The target, a bacterial 10 kDa chaperonin: MSSVSNRGVLRMSHEDDPREKLTSQLGDISEIEIFNNQILVALYERPEKTAAGLFLPDKTRQEDQYQGKVGLVVKKGPLAFENDARNDFQGQTVEIGDWIVFRVQDAWPLAVNGPKEQVKCRMMEDVHVRLRISSPDDVY

The starting design, a 91-residue minibinder: SSSSSKYSEEEYLEFIAIVLREVVRVLDAKGQDRISLNDLYRVALRVMAQNPEYDFDVDDVMFKIELEVPQDPRNGEIYKRSILDFLREYQ

Predicted structure:
């Protein structure tokens, strides 16, 4: 019997599970085929953001503030995280359903049509994944 | 919700043209031929503050600009030429 006593994980309050929200917004994307070493992620939007950009960074330290984003992996190309001449991933990978952190400058914006609305997505190469995290609440 | 918070495609294009004209003005004043995404973000926020009749989310504005105007794939920067090409075609 393993002892699991940590119940104190602090999480932001969401109306819905953010993974479930994004997958519901996208609907059935089984006909979307992503190629090569690319992945498609759906953008996570934090509830505390405002239209005025409440999280404006200090100009002297701000270059990474807009650039870092969280996304849910929703498609994975057949060559993603396969070793090649330039990259040895050392067994690191992501799977559909994982949360990742990436830089906006490394990713191509894509609006995917869901059943009710377009969903903001980003397409990027495997090497552009910076972090795999358990929840959007793991980073700020 | 009784109010439509969704803007039409044409309204989005009109607003990002306002932002991008300001970017061109800033680049010309600095003698620069490209802008970083962080500097573009700062310009967008300033233009939004100057145009309070528009109630856009700045992240939606940035996403729309990135869809419409090509970025250098190496670093995400946007060349002034690409901005000018967009502004010419938008008319």
């Amino acid at each position: 019997m393993s002892s699991v006593s940590n119940r104190g994980v602090l999480r932001m309050s969401h109306e819905d599970d953010p993974r479930e929200k994004l997958t519901s917004q996208l609907g059935d994307i089984s006909e979307i085929e992503i190629f090569n070493n690319q992945i498609l992620v759906a953008l996570y939007e934090r509830p505390e953001k405002t239209a005025a950009g409440l999280f404006l960074p200090d100009k002297t330290r701000q270059e990474d503030q807009y650039q870092g984003k969280v996304g849910l992996v929703v498609k994975k190309g057949p060559l993603a995280f396969e070793n090649d001449a330039r990259n040895d991933f050392q067994g690191q990978t992501v799977e559909i359903g994982d949360w990742i952190v990436f830089r906006v400058q490394d990713a191509w914006p894509l609006a995917v049509n869901g059943p009710k609305e377009q969903v903001k997505c980003r397409m990027m190469e495997d090497v552009h994944v910076r972090l795999r995290i358990s929840s959007p609440d793991d980073v700020y | 919700s009784s109010s439509s918070s969704k803007y039409s495609e044409e309204e989005y294009l009109e607003f990002i043209a306002i932002v991008l004209r300001e970017v061109v003005r800033v680049l010309d004043a600095k003698g620069q031929d490209r802008i970083s995404l962080n500097d573009l973000y700062r310009v967008a926020l300033r233009v939004m503050a100057q145009n309070p009749e528009y109630d856009f989310d700045v992240d939606d504005v940035m996403f729309k600009i990135e869809l419409e105007v090509p970025q250098d794939p190496r670093n995400g920067e946007i060349y002034k030429r690409s901005i000018l090409d967009f502004l010419r075609e938008y008319q």

The site combines helical target residues, including Y66 and Q105, with strands carrying K69, W108, P109, K120 and R122. At the start, the binder's helix 2 rests L37 and Y41 against target Y66. Its helix 3 sets F63 and L67 against target P109 and L110, while D59, D60 and E66 form salt bridges with target K69, K120 and R122, respectively. Every structure and outcome here is computed, and none rests on a binding measurement. Swaps always name binder residues, and each candidate is built on and compared with the current lead, the best design so far.

What does G76→R do in the loop after helix 3?

It is expected to help. The glycine only grazes target Q105, whereas arginine hydrogen-bonds to the backbone of target V104, Q105 and A107 and lies against W108. Its long, donor-rich side chain suits backbone carbonyls and an aromatic ring. That apparently outweighs the like charge of nearby target R122 and a shift in pose that separates binder L37 from Q105 and F63 from R122. This candidate becomes the current lead.

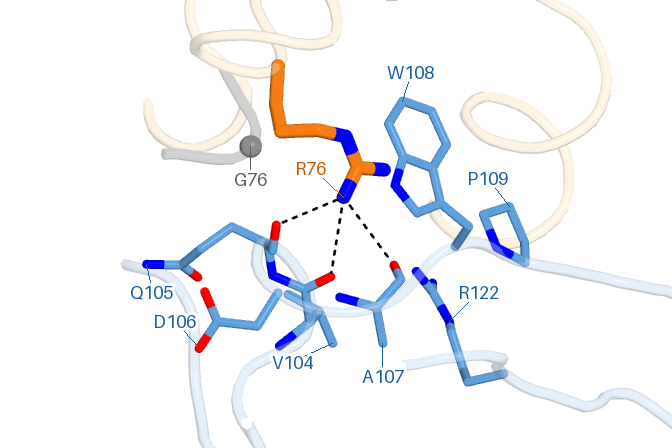
G76→R by target V104, Q105, A107 and W108, with the old side chain gray, the new one orange and target residues blue. In every panel, a dashed line is a polar contact in that particular model; a bond that most other predictions lack is treated as absent in the text.

How do Q71→S and R76→E fare in the same loop?

They give a predicted loss and are dropped. Serine hardly reaches target W108, which the glutamine lay against. Glutamate touches target Q105, as binder L37 does again, but it cannot donate arginine's hydrogen bonds and also loses W108. Either swap could be responsible.

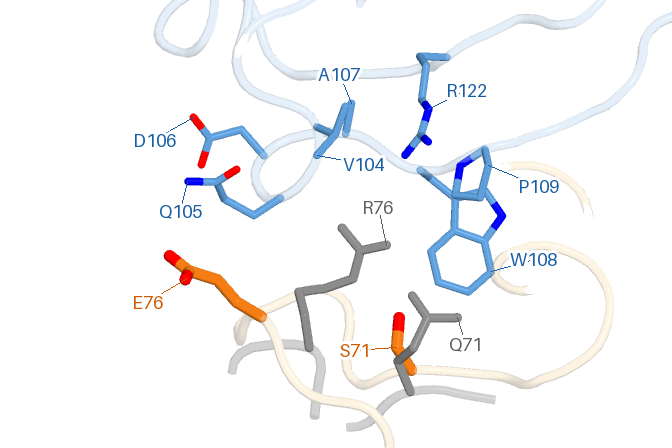
R76→E and Q71→S near target Q105, W108 and R122.

What about F63→Y in helix 3, with R76→S?

The pair underperforms in silico and is not kept. Tyrosine retains phenylalanine's contacts with target L43, P109 and K120 and adds hydrogen bonds to the backbone of L110 and C121. Serine bonds to the backbone of target Q105 but gives up V104, A107 and W108, making it the likelier cause.

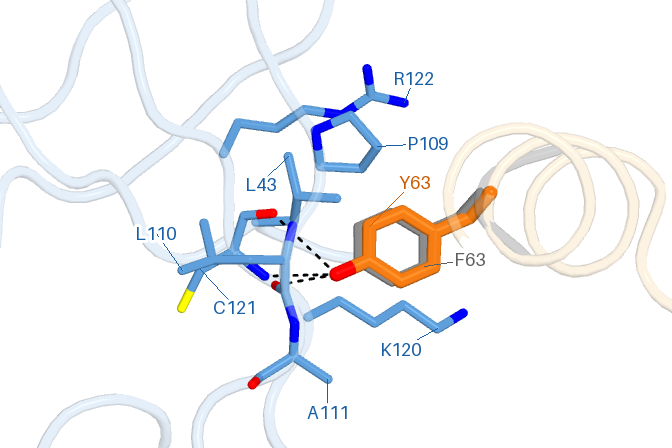
F63→Y among target L43, P109, L110, K120 and C121.

And L45→R in helix 2, with F63→I?

These are expected to hurt badly, so the lead stands. The binder can no longer be placed reliably, leaving no new contacts to read. L45 only brushes target E63, while F63 nestles among target L43, P109 and K120, a space that a smaller, branched isoleucine may fill poorly.

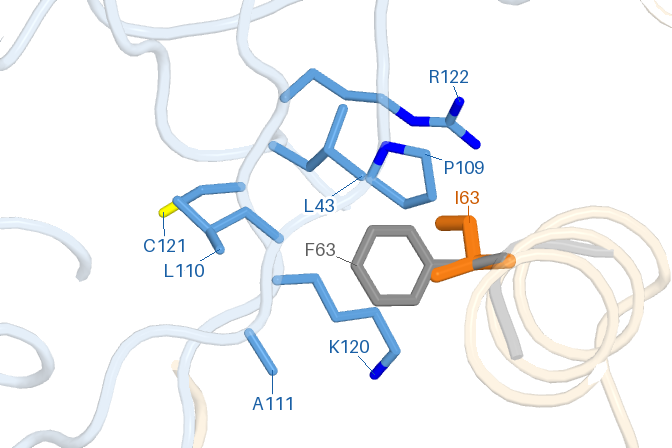
F63→I laid onto the earlier pose, by target L43, P109 and K120.

How does N38→F in helix 2 work with Q71→L?

The result is a large predicted loss, and neither is retained. In the lead, N38 touches target Q65 and hydrogen-bonds to the Y66 backbone, and Q71 meets target W108. Phenylalanine's side chain cannot make that bond, but the new pose is too uncertain to assign blame.

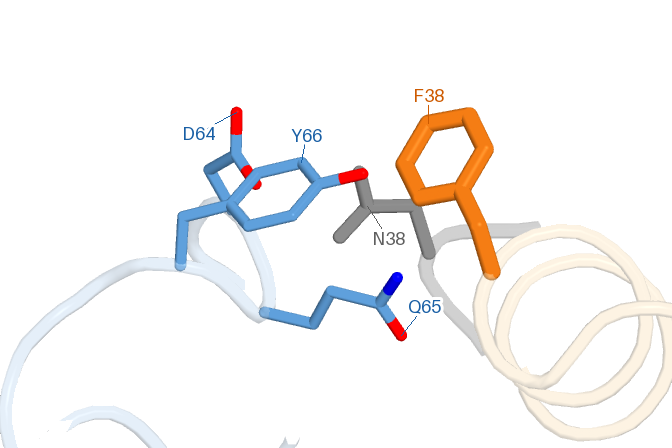
N38→F near target D64, Q65 and Y66.

What if helix 2 takes L37→F, N38→Q and L45→D?

This candidate underperforms severely in silico and is discarded, with no dependable pose. L37 and L45 only skim target Y66 and E63, respectively. Larger residues at 37 and 38 might crowd the area around target Y66, and aspartate might repel E63, but these remain guesses.

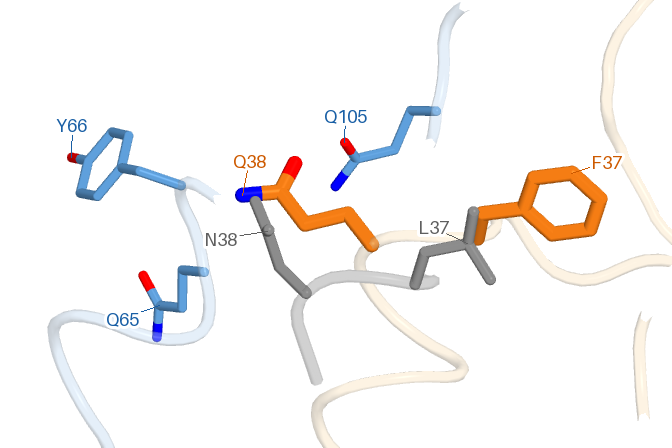
N38→Q and L37→F near target Q65, Y66 and Q105.

Where do N38→H and, in helix 3, D59→N leave the design?

The prediction is essentially unchanged, and the lead stays. Histidine trades target Q65 and Y66 for a hydrogen bond to Q67, and asparagine turns the salt bridge with target K69 into a hydrogen bond. Binder Y41 leaves target Q65 and bonds to the Q62 backbone. These polar exchanges may each be harmless, or may offset one another.

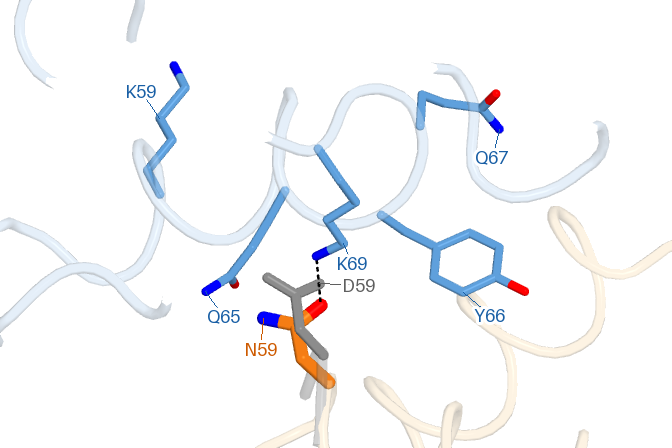
D59→N near target Q67 and K69.

What comes of Y41→R in helix 2 and P73→L in the loop?

They are expected to hurt a great deal and are left behind. Tyrosine lies against target E63 and Q65, whereas arginine makes only glancing contacts there and nearby. Binder N38 loses its bond to target Y66, although R42 gains a salt bridge with target D64. Leucine meets target W108 as proline did, so the missing tyrosine ring is a plausible cause, though proline may also have shaped the loop.

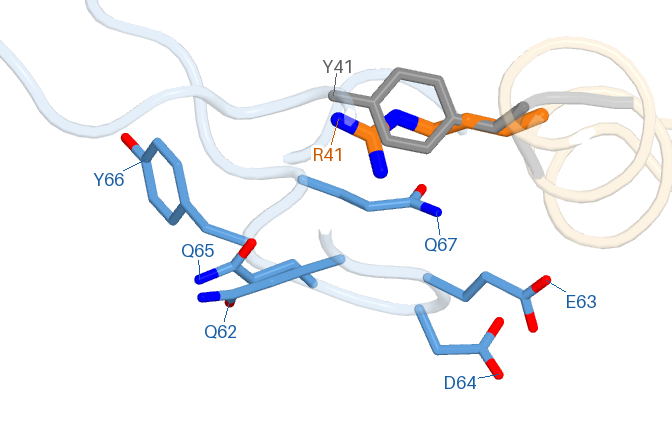
Y41→R beside target Q62, E63, D64, Q65 and Q67.

How do Y41→H, R42→K and R76→M compare with the lead?

They bring a predicted loss and go no further. Histidine moves from target E63 and Q65 to Y66. Lysine gives up arginine's hydrogen bond to the target D64 backbone and scarcely reaches E63. Methionine touches target Q105 but loses the backbone bonds and W108, suggesting that length alone is not enough at 76, though the swaps cannot be separated.

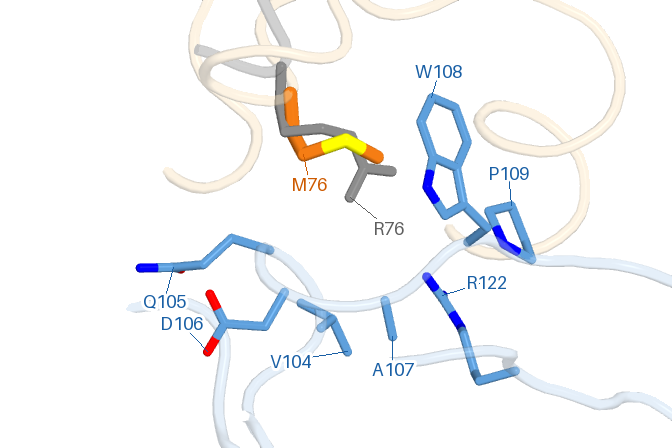
R76→M near target Q105, A107 and W108.

What happens with L37→A and F63→V?

The pair underperforms heavily in silico and is set aside. No trustworthy pose emerges. Both swaps shrink a hydrophobic side chain, and valine probably cannot span target L43, P109 and K120 as phenylalanine does.

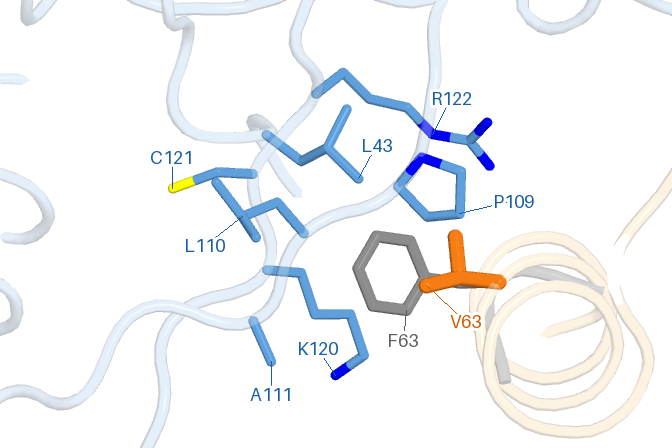
F63→V laid onto the earlier pose, by target L43, P109 and K120.

And L37→R by itself?

This lone swap causes a large predicted loss, so leucine stays. The binder's placement becomes uncertain, which leucine's faint contact with target Y66 does not explain. Perhaps the position is too enclosed for a long, charged side chain, or leucine supports the binder's own fold.

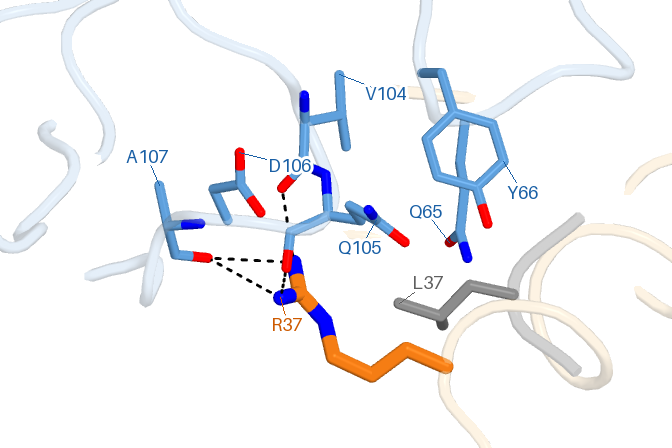
L37→R near target Y66, V104 and Q105.

What is the effect of R42→N with F63→S?

They are expected to hurt considerably and are not adopted. The model finds no convincing arrangement. Asparagine may be too short for R42's bond to the target D64 backbone, and small, polar serine offers little to the nonpolar surface of target L43 and P109.

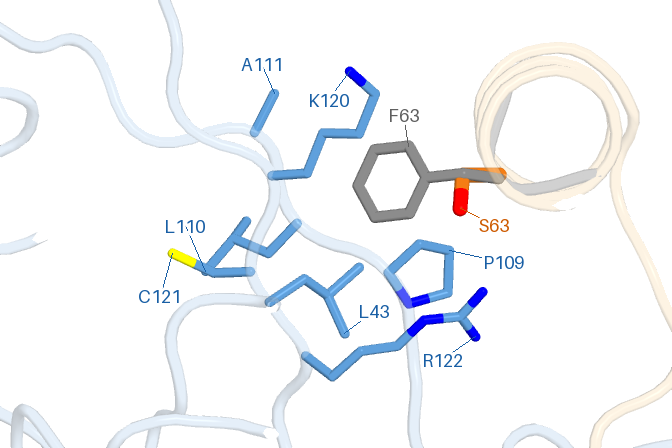
F63→S laid onto the earlier pose, by target L43, P109 and K120.

How about N38→Y, L67→K and R76→H?

The predicted loss is large, and the lead is unchanged. The swaps put at risk N38's bond to target Y66, L67's hydrophobic contact with target P109 and R76's backbone bonds around target Q105. With the pose unresolved, their shares are unknown.

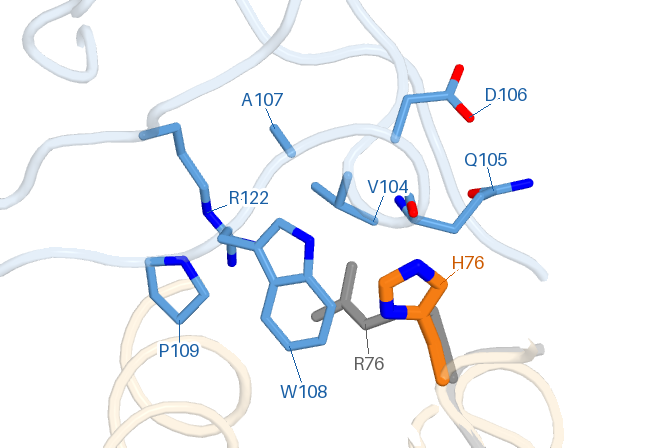
R76→H laid onto the earlier pose, by target Q105, A107 and W108.

What do Q71→R and P73→M do in the loop?

They outperform the lead in silico, and both carry forward. Arginine exchanges glutamine's contact with target W108 for a hydrogen bond to the A107 backbone, despite nearby R122, while methionine takes over proline's contact with W108.

The pose shifts too. Binder N38 bonds to target Q67 instead of Y66, R42 forms a salt bridge with target E63, and L37 regains target Q105. Binder Y41 leaves target Q65, and R76 loses its bond to the Q105 backbone. The benefit may come from either swap or from this wider resettling.

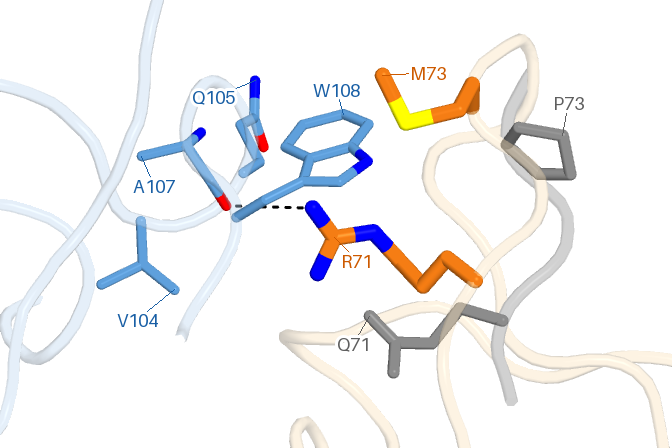
Q71→R and P73→M near target A107 and W108.

What follows from N38→V, F63→L and E66→I?

A steep predicted loss, with no credible pose, so none is kept. Valine's side chain cannot bond to target Q67, leucine lacks the ring that lies against target P109, K120 and R122, and isoleucine cannot form E66's salt bridge with R122. Any of these could matter.

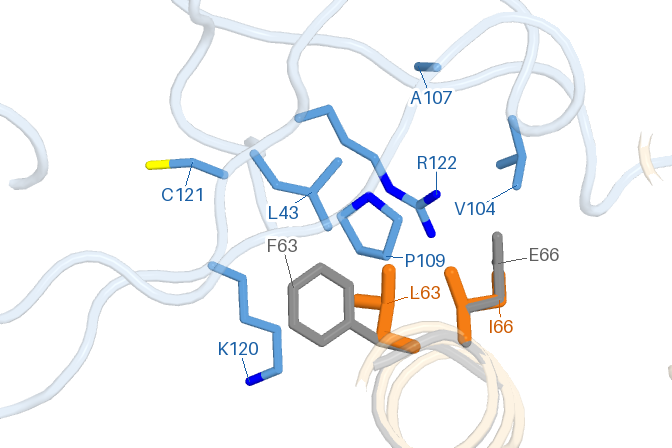
F63→L and E66→I laid onto the earlier pose, by target P109, K120 and R122.

What about L40→V in helix 2 and S82→P in helix 4?

They are expected to help, and this candidate becomes the current lead. Neither position touches the target consistently, before or after, so contacts do not explain the gain. An effect on the binder's own shape is possible.

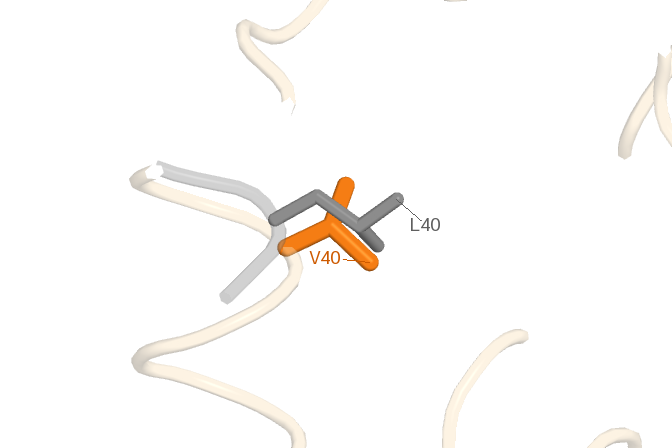
L40→V, with no target residue close enough to be drawn.

How do V43→I and L45→N in helix 2 fare with N75→T in the loop?

They yield a predicted gain and are all retained. None of the new residues makes lasting contact with the target, and position 45 loses a faint touch on target Q62. Elsewhere, binder Y41 settles against target E63 and R76 recovers its bond to the Q105 backbone, so the effect is probably indirect.

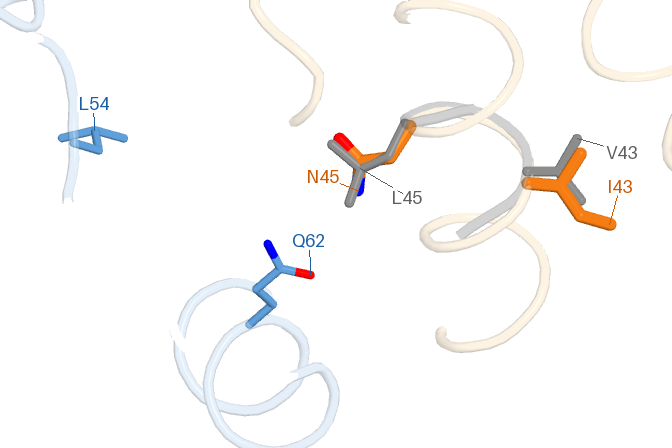
L45→N and V43→I, with target L54 and Q62.

That candidate is the best overall, with a confidently modelled interface and a large predicted gain over the start. It carries L40→V, V43→I, L45→N, Q71→R, P73→M, N75→T, G76→R and S82→P.

Its sequence: SSSSSKYSEEEYLEFIAIVLREVVRVLDAKGQDRISLNDVYRIANRVMAQNPEYDFDVDDVMFKIELEVPRDMRTREIYKRPILDFLREYQ

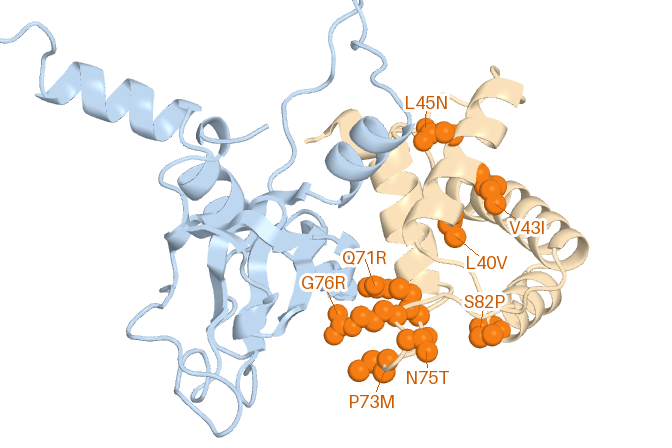
The final complex, with the target pale blue, the binder pale orange and side chains that differ from the start as orange spheres.

For this target, the predictions favor a binder loop that reaches the backbone around target Q105 to A107 and covers W108. Arginine at 76 has the clearest support, since it helps alone and every candidate replacing it does worse. R71 and M73 join it there, supported as a pair.

In helix 3, the favored design keeps an aromatic ring at 63 and hydrophobic L67 against target P109, M62 against target Y66, and acidic D59, D60 and E66 facing target K69, K120 and R122. In helix 2, it keeps leucine at 37, a modest polar side chain at 38 for target Q67, Y41's ring against target Q62, E63 and Y66, and R42's positive charge by E63.

The predictions argue directly against arginine at 37. They also disfavor nonaromatic residues at 63, large aromatic or nonpolar ones at 38 and replacements for Y41, although those swaps are only ever tried alongside others.